The target was an NHL repeat-containing protein from an unclassified Rotaria, possibly a single domain of it: MLFVDKNRSIYISNTANATIIKIDYRTKNVSIIAGGSSGEDLNQLSWPEGVFVDEFGTVYVADTRNHQIMQWTRGTTYGNVIAGEKGAGSASNQLYYPSDLSFDFEGNLYVIDNGNHRIQKFTINKDLC

The starting design was a 73-residue minibinder: MRVLVSLYDLKDGRQLLEISDDKGRALYALYDPKTNEIRRIKRSEAERLMAEGPPPAQMGYIEVADDFLDGVN

Modelled complex:
């Protein structure tokens, strides 16, 4: 997956190597900003697909084979799970091979819950942003 | 403008990233999964690596700023 943020920087999900690559628009520097190895730990990703970056530089990743959406604030080594309870499933709080995500202008998270053949909506608490 | 993003899986396990336009400009970077490090490289190094490697695995096109590849040749 490919993404261009509001600062015109490019983000690339390197699915096989479980990393998110950033090319900075201003400097053209290239860096790894999320993941680093395949796994279930909070500093890892597993087959990352969709990527979204907000205006604050926070990175959101469809962590497809971990059945969750991960959040990385700018400059952090560890991410947070913001959607998908532990374990793959079809319950309202679970995901199954989520492939992509986006936000509406109210801040609601929409997830392509590909393995469940549905789009899930999650209401994100503004005080936690 | 539209650019093409391509990854090349090199025989030694590293990956070459290419971000190119239709006017011959490109940015190149080399990723090493053993160290989880990525760095920009010059076109001449990228061309040597591409000559030895398998065909590219294209990721696709994306719209970027019109000046994104200015000065990268």
């Amino acid at each position: 997956m490919l993404f261009v943020d509001k600062n015109r920087s490019i983000y690339i999900s390197n699915t096989a190597n479980a990393t998110i690559i950033k090319i900075d628009y201003r400097t053209k520097n290239v860096s790894i900003i999320a993941g680093g190895s395949s796994g279930e730990d909070l500093n890892q990703l597993s087959w990352p697909e969709g990527v979204f970056v907000d205006e604050f530089g926070t990175v959101y990743v469809a962590d497809t084979r971990n059945h969750q959406i991960m959040q990385w604030t700018r400059g952090t080594t560890y991410g947070n799970v913001i959607a998908g309870e532990k374990g793959a499933g079809s319950a309202s709080n679970q995901l199954y091979y989520p492939s992509d995500l986006s936000f509406d202008f109210e801040g609601n998270l929409y997830v392509i819950d590909n393995g469940n053949h549905r789009i899930q909506k999650f209401t994100i608490n503004k005080d936690l942003c | 403008m539209r650019v093409l993003v391509s990854l090349y899986d090199l025989k030694d396990g590293r990956q070459l990233l290419e971000i190119s336009d239709d006017k011959g400009r490109a940015l190149y970077a080399l990723y090493d999964p053993k160290t989880n490090e990525i760095r920009r490289i010059k076109r001449s190094e990228a061309e040597r690596l591409m000559a030895e490697g398998p065909p590219p695995a294209q990721m696709g096109y994306i719209e970027v700023a019109d000046d994104f590849l200015d000065g990268v040749n």

The site lay mostly on the target's β-strands, where Leu2, Val4, Ile10, Ile12, Ile21, Ile23, Val30 and Ile32 offered a broad hydrophobic surface. Polar groups came from the target's Arg8, Asn14, Asn17, Tyr25 and Lys28. The binder met this surface with five strands and a loop near its C-terminus.

All structures and binding effects described here were computed, not measured. A script chose the substitutions, and each mutant was built on and compared with the best design so far, called the parent.

## A65S

Binder Ala65 sat in the C-terminal loop, against the target's Arg8 and Tyr25. The computed result for A65S was essentially unaltered binding, and the parent was kept. Serine only grazed those two residues, which suggests that the alanine's packing there contributed little.

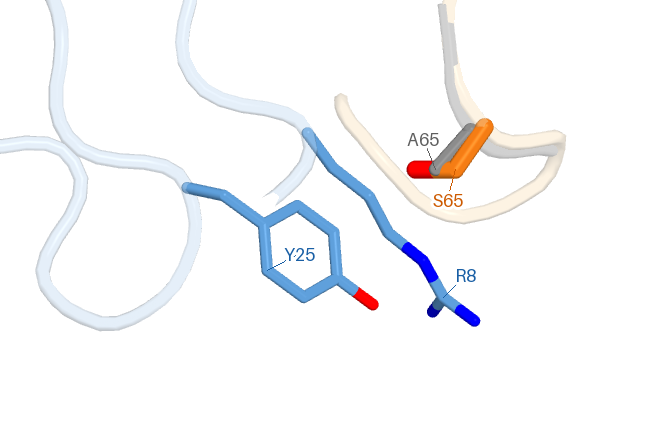
A65S beside target Arg8 and Tyr25, with the old side chain in gray, the new one in orange and the target's residues in blue. Here and below, any dashes link polar atoms that lie close in one sampled model; the text counts only contacts that most of the models share.

## V64L

Val64, on the binder's fifth strand, rested on target Ile10. For the V64L mutant, binding was expected to be weaker than the parent's, so valine stayed.

Leucine still reached Ile10, but contacts changed around it. Binder Ile62 traded target Phe3 for Ile10, binder Tyr31 picked up target Thr19, and binder Asp67 stopped packing against target Tyr25. The shorter, β-branched valine probably suited both the strand and the available space better.

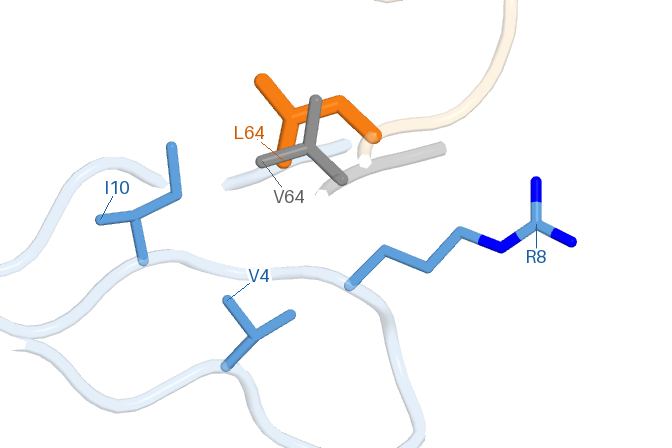
V64L with target Val4, Arg8 and Ile10.

## Q15H and Y31W

Gln15, on the binder's second strand, hydrogen-bonded to target Asn14 and Asn17, while Tyr31, on its third, lay against target Asn17 and Ile32. Here the two were replaced together, and predicted binding was greatly diminished. Neither substitution was kept.

His15 held the hydrogen bond to Asn17 but not the one to Asn14, and Trp31 retained the tyrosine's partners. Binder Ile19 also lost target Ile10, and binder Asn36 lost target Ile32. The missing hydrogen bond or the bulkier ring could have been responsible, but this mutant could not separate them.

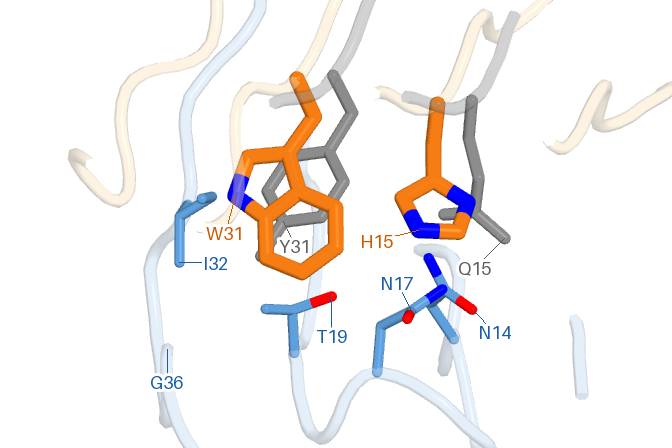
Q15H and Y31W with target Asn14, Asn17, Thr19 and Ile32.

## E63R

Glu63, on the binder's fifth strand, made only glancing contact with target Val4. In the E63R mutant, the modelled interaction was preserved, and the parent stood. Arginine was just as loosely engaged with Val4, so the charge reversal was probably tolerated because the side chain lay largely outside the interface.

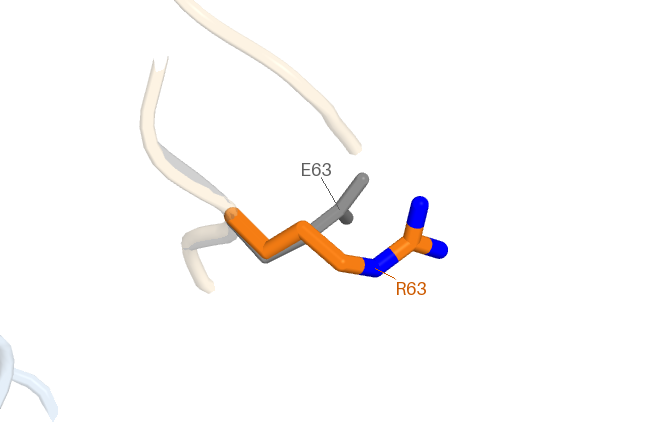
E63R, with no target residue near enough to be drawn.

## M59I and A65Q

Met59, on the binder's fifth strand, touched target Leu2 and Ile12, and Ala65 in its loop touched target Arg8 and Tyr25. When M59I and A65Q went into the binder, predicted affinity held, and the pair was not carried forward.

The shorter Ile59 reached Leu2 but not Ile12, while Gln65 kept both of the alanine's partners. Unless the substitutions offset each other, methionine's reach to Ile12 was dispensable.

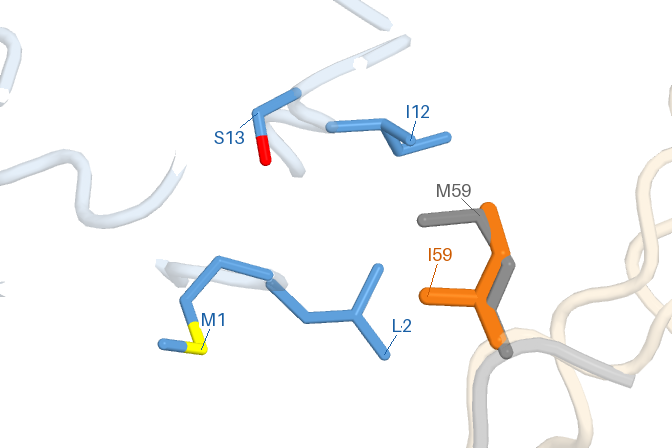
M59I with target Met1, Leu2, Ile12 and Ser13.

## D67I

Asp67, in the binder's C-terminal loop, both leaned on target Tyr25 and hydrogen-bonded to it. The calculation for D67I gave weaker binding, and aspartate was retained.

Isoleucine still lay against the tyrosine, but its side chain could form no hydrogen bond. Elsewhere, the backbone of binder Phe68 gained a hydrogen bond to target Lys28, and binder Asn36 lost target Ile32. The likeliest reading is that hydrophobic contact alone could not replace the polar link to Tyr25.

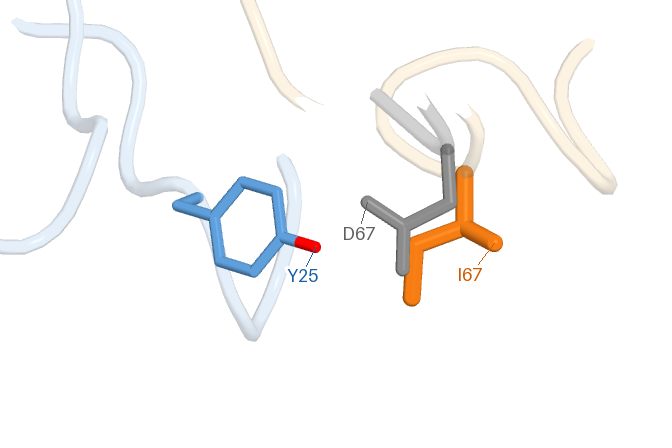
D67I beside target Tyr25.

## A65N

Binder Ala65, the loop residue next to target Arg8 and Tyr25, was changed to asparagine. Binding was expected to be weaker for this mutant than for the parent, which remained in place.

Asn65 touched the same residues, but binder Ile19 lost target Ile10 and binder Asp67 lost its packing against Tyr25. New contacts joined binder Tyr31 to target Thr19 and binder Ile62 to target Ile10. Serine had been tolerated here, as had glutamine alongside M59I, so neither polarity nor size alone explained the result. Asparagine's particular backbone preferences may have disturbed the loop.

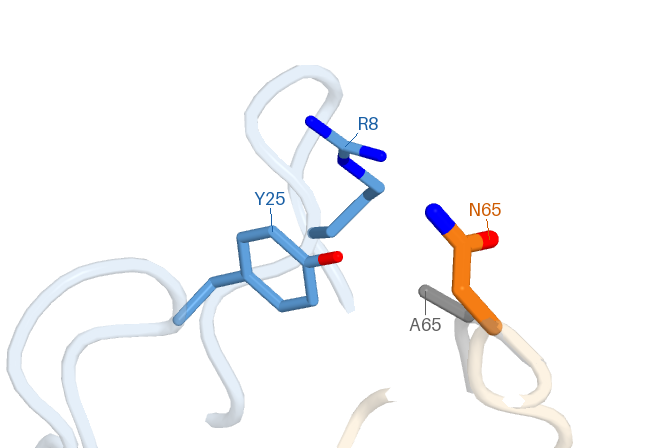
A65N with target Arg8 and Tyr25.

## I19P

Ile19, on the binder's second strand, nestled against target Ile10 and Ile23. When proline was examined here, predicted binding was sharply diminished, and the mutant was dropped.

The binder could no longer be placed reliably on the target, so there were no new contacts to read. Proline lacks the backbone NH used in strand pairing, and it probably distorted the sheet as well as removing a well-fitted hydrophobic side chain.

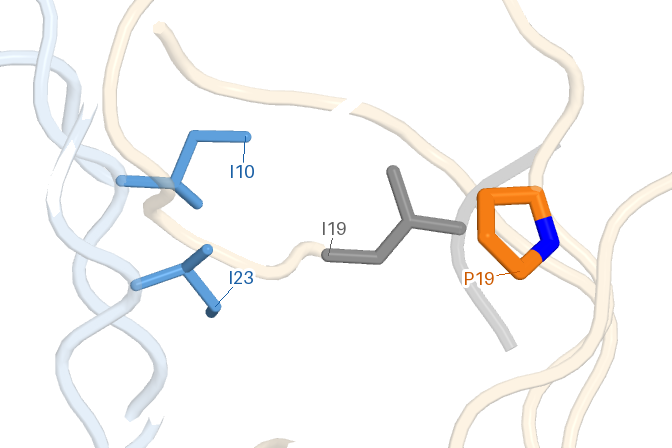
I19P laid onto the parent's pose, with target Ile10 and Ile23.

## I19Y

The same binder isoleucine, partner to target Ile10 and Ile23, was next changed to tyrosine. In the I19Y mutant, the modelled interaction was severely weakened, and isoleucine stayed.

Tyr19 left Ile10, lay against target Ile23, Lys28 and Val30, and hydrogen-bonded to the Lys28 backbone. The whole binder shifted: its Val5 moved off target Leu2 and gained Ile10 and Ile23, and its Leu17 moved from target Ile12 to Ile23. The ring was probably too large for the original fit, and the new contacts apparently did not make up for the displacement.

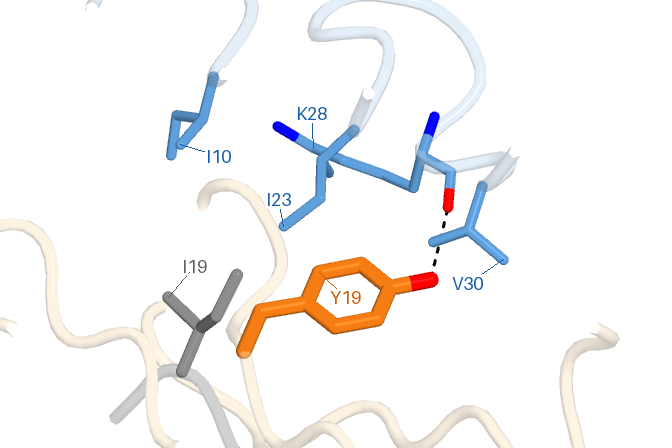
I19Y with target Ile10, Ile23, Lys28 and Val30.

## L17R and Y31F

Leu17, on the binder's second strand, covered target Ile12, and binder Tyr31 met target Asn17 and Ile32. With L17R and Y31F in the binder, predicted affinity fell steeply, and both were discarded.

No dependable model of the complex emerged. Arginine was the likelier cause, since burying a charge against a hydrophobic surface is costly and Y31F removes only a hydroxyl, but neither substitution was tested alone.

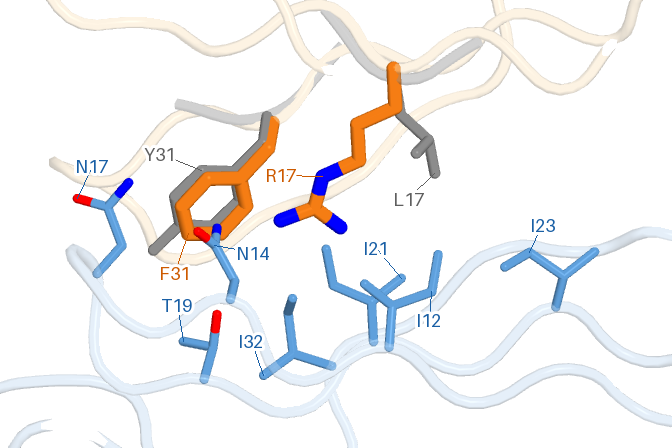
L17R and Y31F laid onto the parent's pose, with target residues including Ile12, Asn17, Ile23 and Ile32.

## Y31I

Binder Tyr31, which lay against target Asn17 and Ile32, was now replaced on its own. Y31I was computed to leave binding about the same, so the parent was unchanged.

Ile31 gave up both partners and merely brushed target Ile21. Among other adjustments, binder Leu17 reached target Ile23, binder Leu27 reached target Lys28, and binder Asn36 hydrogen-bonded to the backbone of target Gly36. An aromatic ring thus seemed unnecessary at position 31, perhaps because other residues compensated.

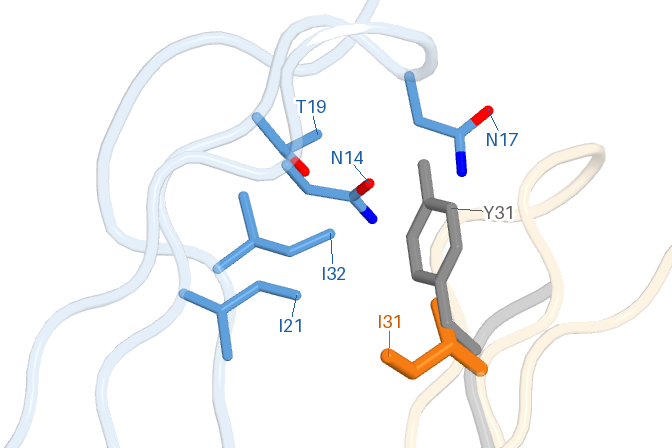
Y31I with target Asn14, Asn17, Thr19, Ile21 and Ile32.

## E63D

Binder Glu63, the fifth-strand residue that skimmed target Val4, was shortened by one methylene. For the E63D mutant, binding was expected to be stronger than the parent's, and it became the new parent.

Asp63 itself still hardly reached Val4. Farther away, binder Leu7 gained target Asn14 and binder Leu17 gained target Ile23, while binder Met59 lost target Ile12. The local contacts did not explain the gain, and arginine's neutral result argued against a simple charge effect. A subtle change in how the sheet sat on the target is one possibility.

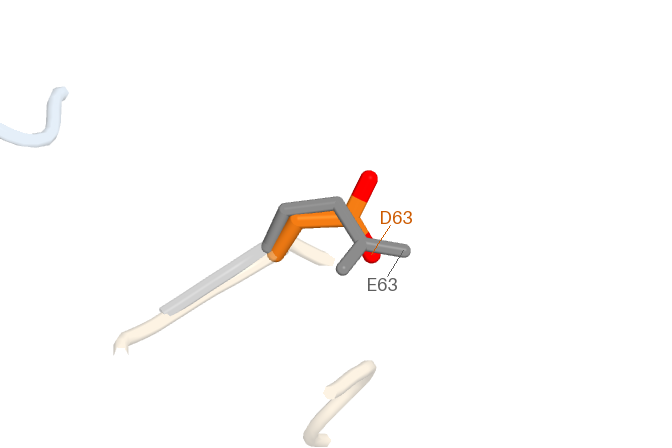
E63D, with no target residue close enough to be shown.

## L49Y and N73D

Neither Leu49, in the binder's helix, nor Asn73, at its C-terminus, had a lasting contact with the target. Here L49Y and N73D were examined together, and predicted binding was enhanced. Both joined E63D in the new parent.

The new side chains made no lasting target contact either. However, binder Gln58 gained hydrogen bonds to the backbone of target Ser13 and Thr15, while binder Leu17 let go of target Ile23. The benefit was presumably indirect, possibly through those hydrogen bonds, and could not be assigned to either substitution.

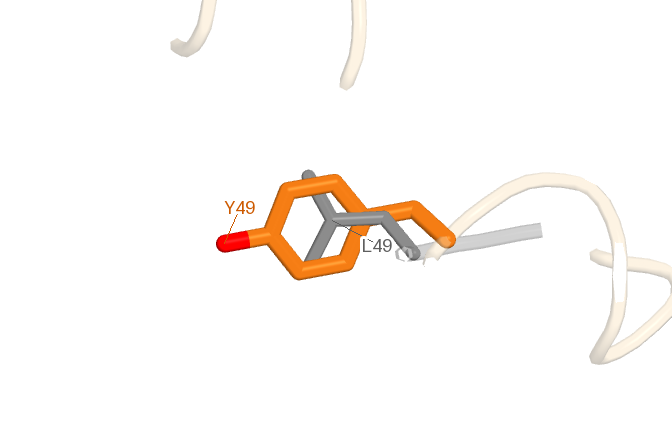
L49Y, with no target residue within drawing range.

## A65M

Binder Ala65 still sat against target Arg8 and Tyr25 in the updated parent. In the A65M mutant, the modelled interaction was preserved, and alanine was kept. Methionine touched the same residues and found no others, suggesting that there was no pocket here for a longer hydrophobic side chain to fill.

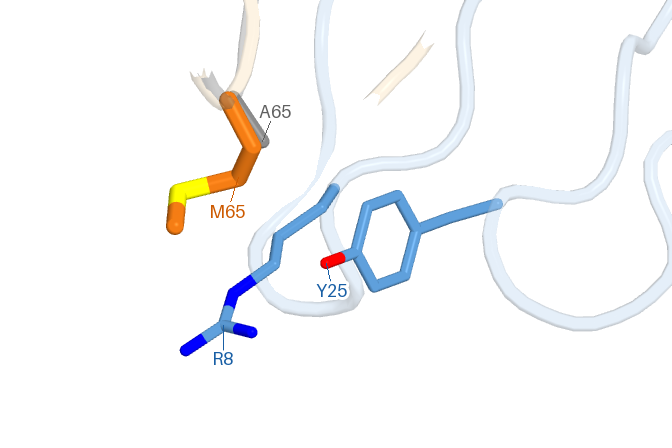
A65M with target Arg8 and Tyr25.

## I62V

Ile62, on the binder's fifth strand, spanned target Leu2, Phe3 and Val4. When valine took its place, predicted affinity held, and the parent stood. Val62 lost Phe3 but kept Leu2 and Val4, so a smaller β-branched side chain appeared to supply the packing that mattered.

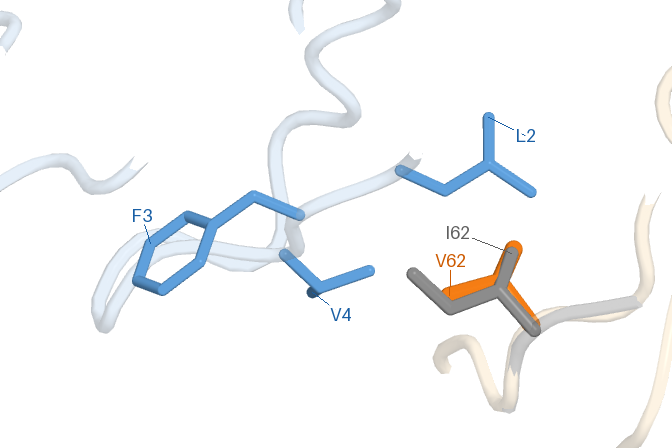
I62V with target Leu2, Phe3 and Val4.

## V72Q

Val72, near the end of the binder's last loop, rested against target Lys28. The computed result for V72Q was roughly unaltered binding, and the substitution was not adopted.

Glutamine scarcely met the lysine, which also lost contact with binder Arg40 but gained binder Leu27. A long, flexible lysine can probably switch partners at little cost.

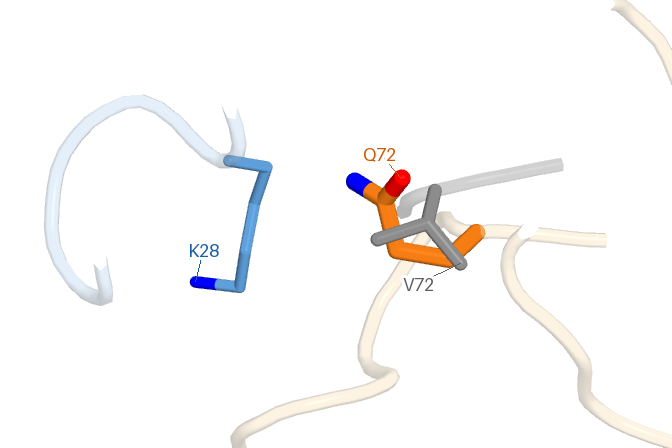
V72Q beside target Lys28.

## I19R and I38L

Binder Ile19 contacted target Ile10 and Ile23, while Ile38, on the binder's fourth strand, lay among target Ile21, Val30, Ser31 and Ile32. With I19R and I38L examined together, predicted binding was drastically diminished, and the pair was rejected.

The mutant had no trustworthy placement on the target. A long, charged side chain facing two isoleucines was a plausible cause, in keeping with position 19's intolerance of proline and tyrosine. I38L was never tried alone, however, and may have contributed.

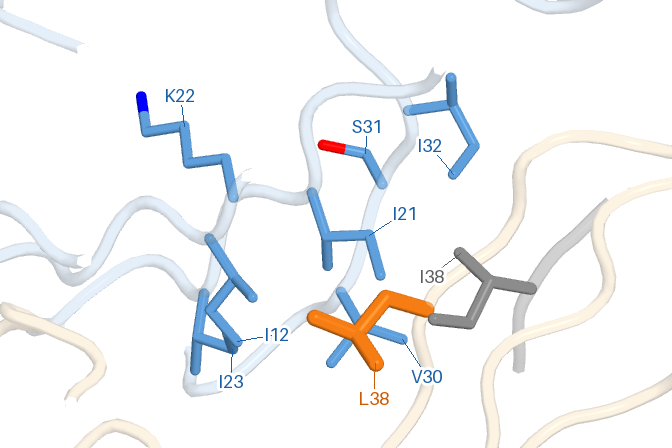
I38L laid onto the parent's pose, with target residues including Ile21, Val30, Ser31 and Ile32.

## N36V

Asn36, on the binder's fourth strand, touched target Ile32 and Gly36. For the N36V mutant, the expected interaction was on par with the parent's, and asparagine stayed. Valine kept only the Gly36 contact, which suggests that neither the amide nor its contact with Ile32 was essential.

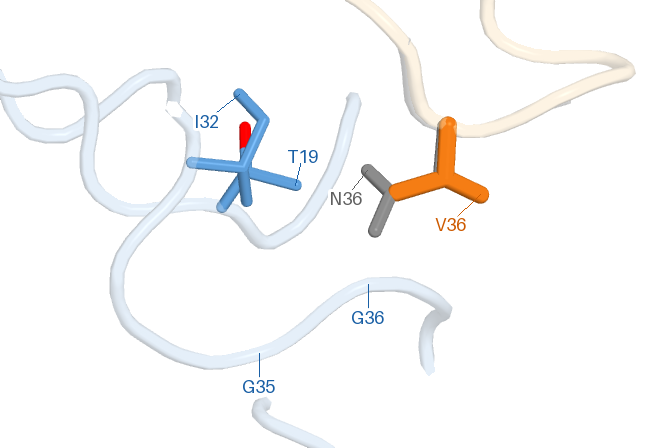
N36V with target Thr19, Ile32, Gly35 and Gly36.

## What this target wants from a binder

The best design carried L49Y, E63D and N73D. It was predicted to bind far better than the starting design, and its interface was modelled with confidence.

Its sequence was: MRVLVSLYDLKDGRQLLEISDDKGRALYALYDPKTNEIRRIKRSEAERYMAEGPPPAQMGYIDVADDFLDGVD

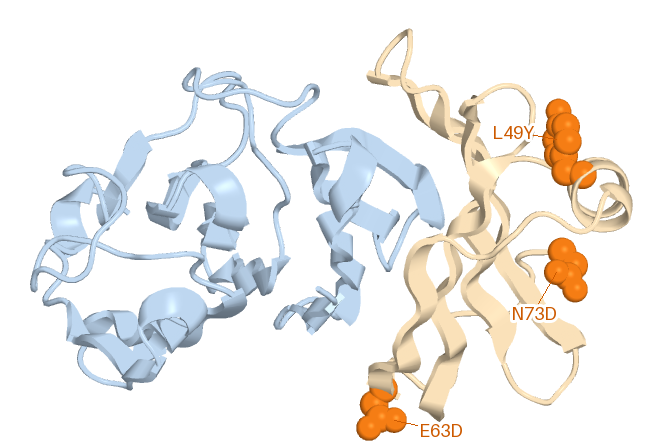
The whole final complex, with the target in pale blue, the binder in pale orange and the side chains that differ from the start as orange spheres.

The predictions favored a binder that met the target's hydrophobic strands with a largely aliphatic sheet. Binder Val5, Leu17, Ile19, Ile38, Ile62 and Val64 formed that face, joined by Phe68 from the loop. Shape appeared to matter: isoleucine was preferred to everything tried at position 19, and valine to leucine at 64, whereas 62 accepted isoleucine or valine. The case for Leu17 and Ile38 rested on contacts and paired substitutions, and that for Val5 and Phe68 on contacts alone.

Around this core, the predictions favored hydrogen-bonding side chains, most clearly binder Asp67 for target Tyr25. Less directly, they supported binder Gln15 for target Asn14 and Asn17, and binder Gln58 for the backbone of target Ser13 and Thr15. Binder positions 31, 36, 59, 65 and 72 each accepted some change without benefit. The predicted gains came from Asp63 and from Tyr49 paired with Asp73, all with little or no target contact, so such outlying positions deserve exploration.

The predictions argued against proline or a bulky ring at binder position 19, leucine at 64, asparagine at 65 and a purely hydrophobic side chain at 67. Arginine at 17 or 19 and the Q15H and Y31W pair also looked best avoided, although that evidence came only from double mutants.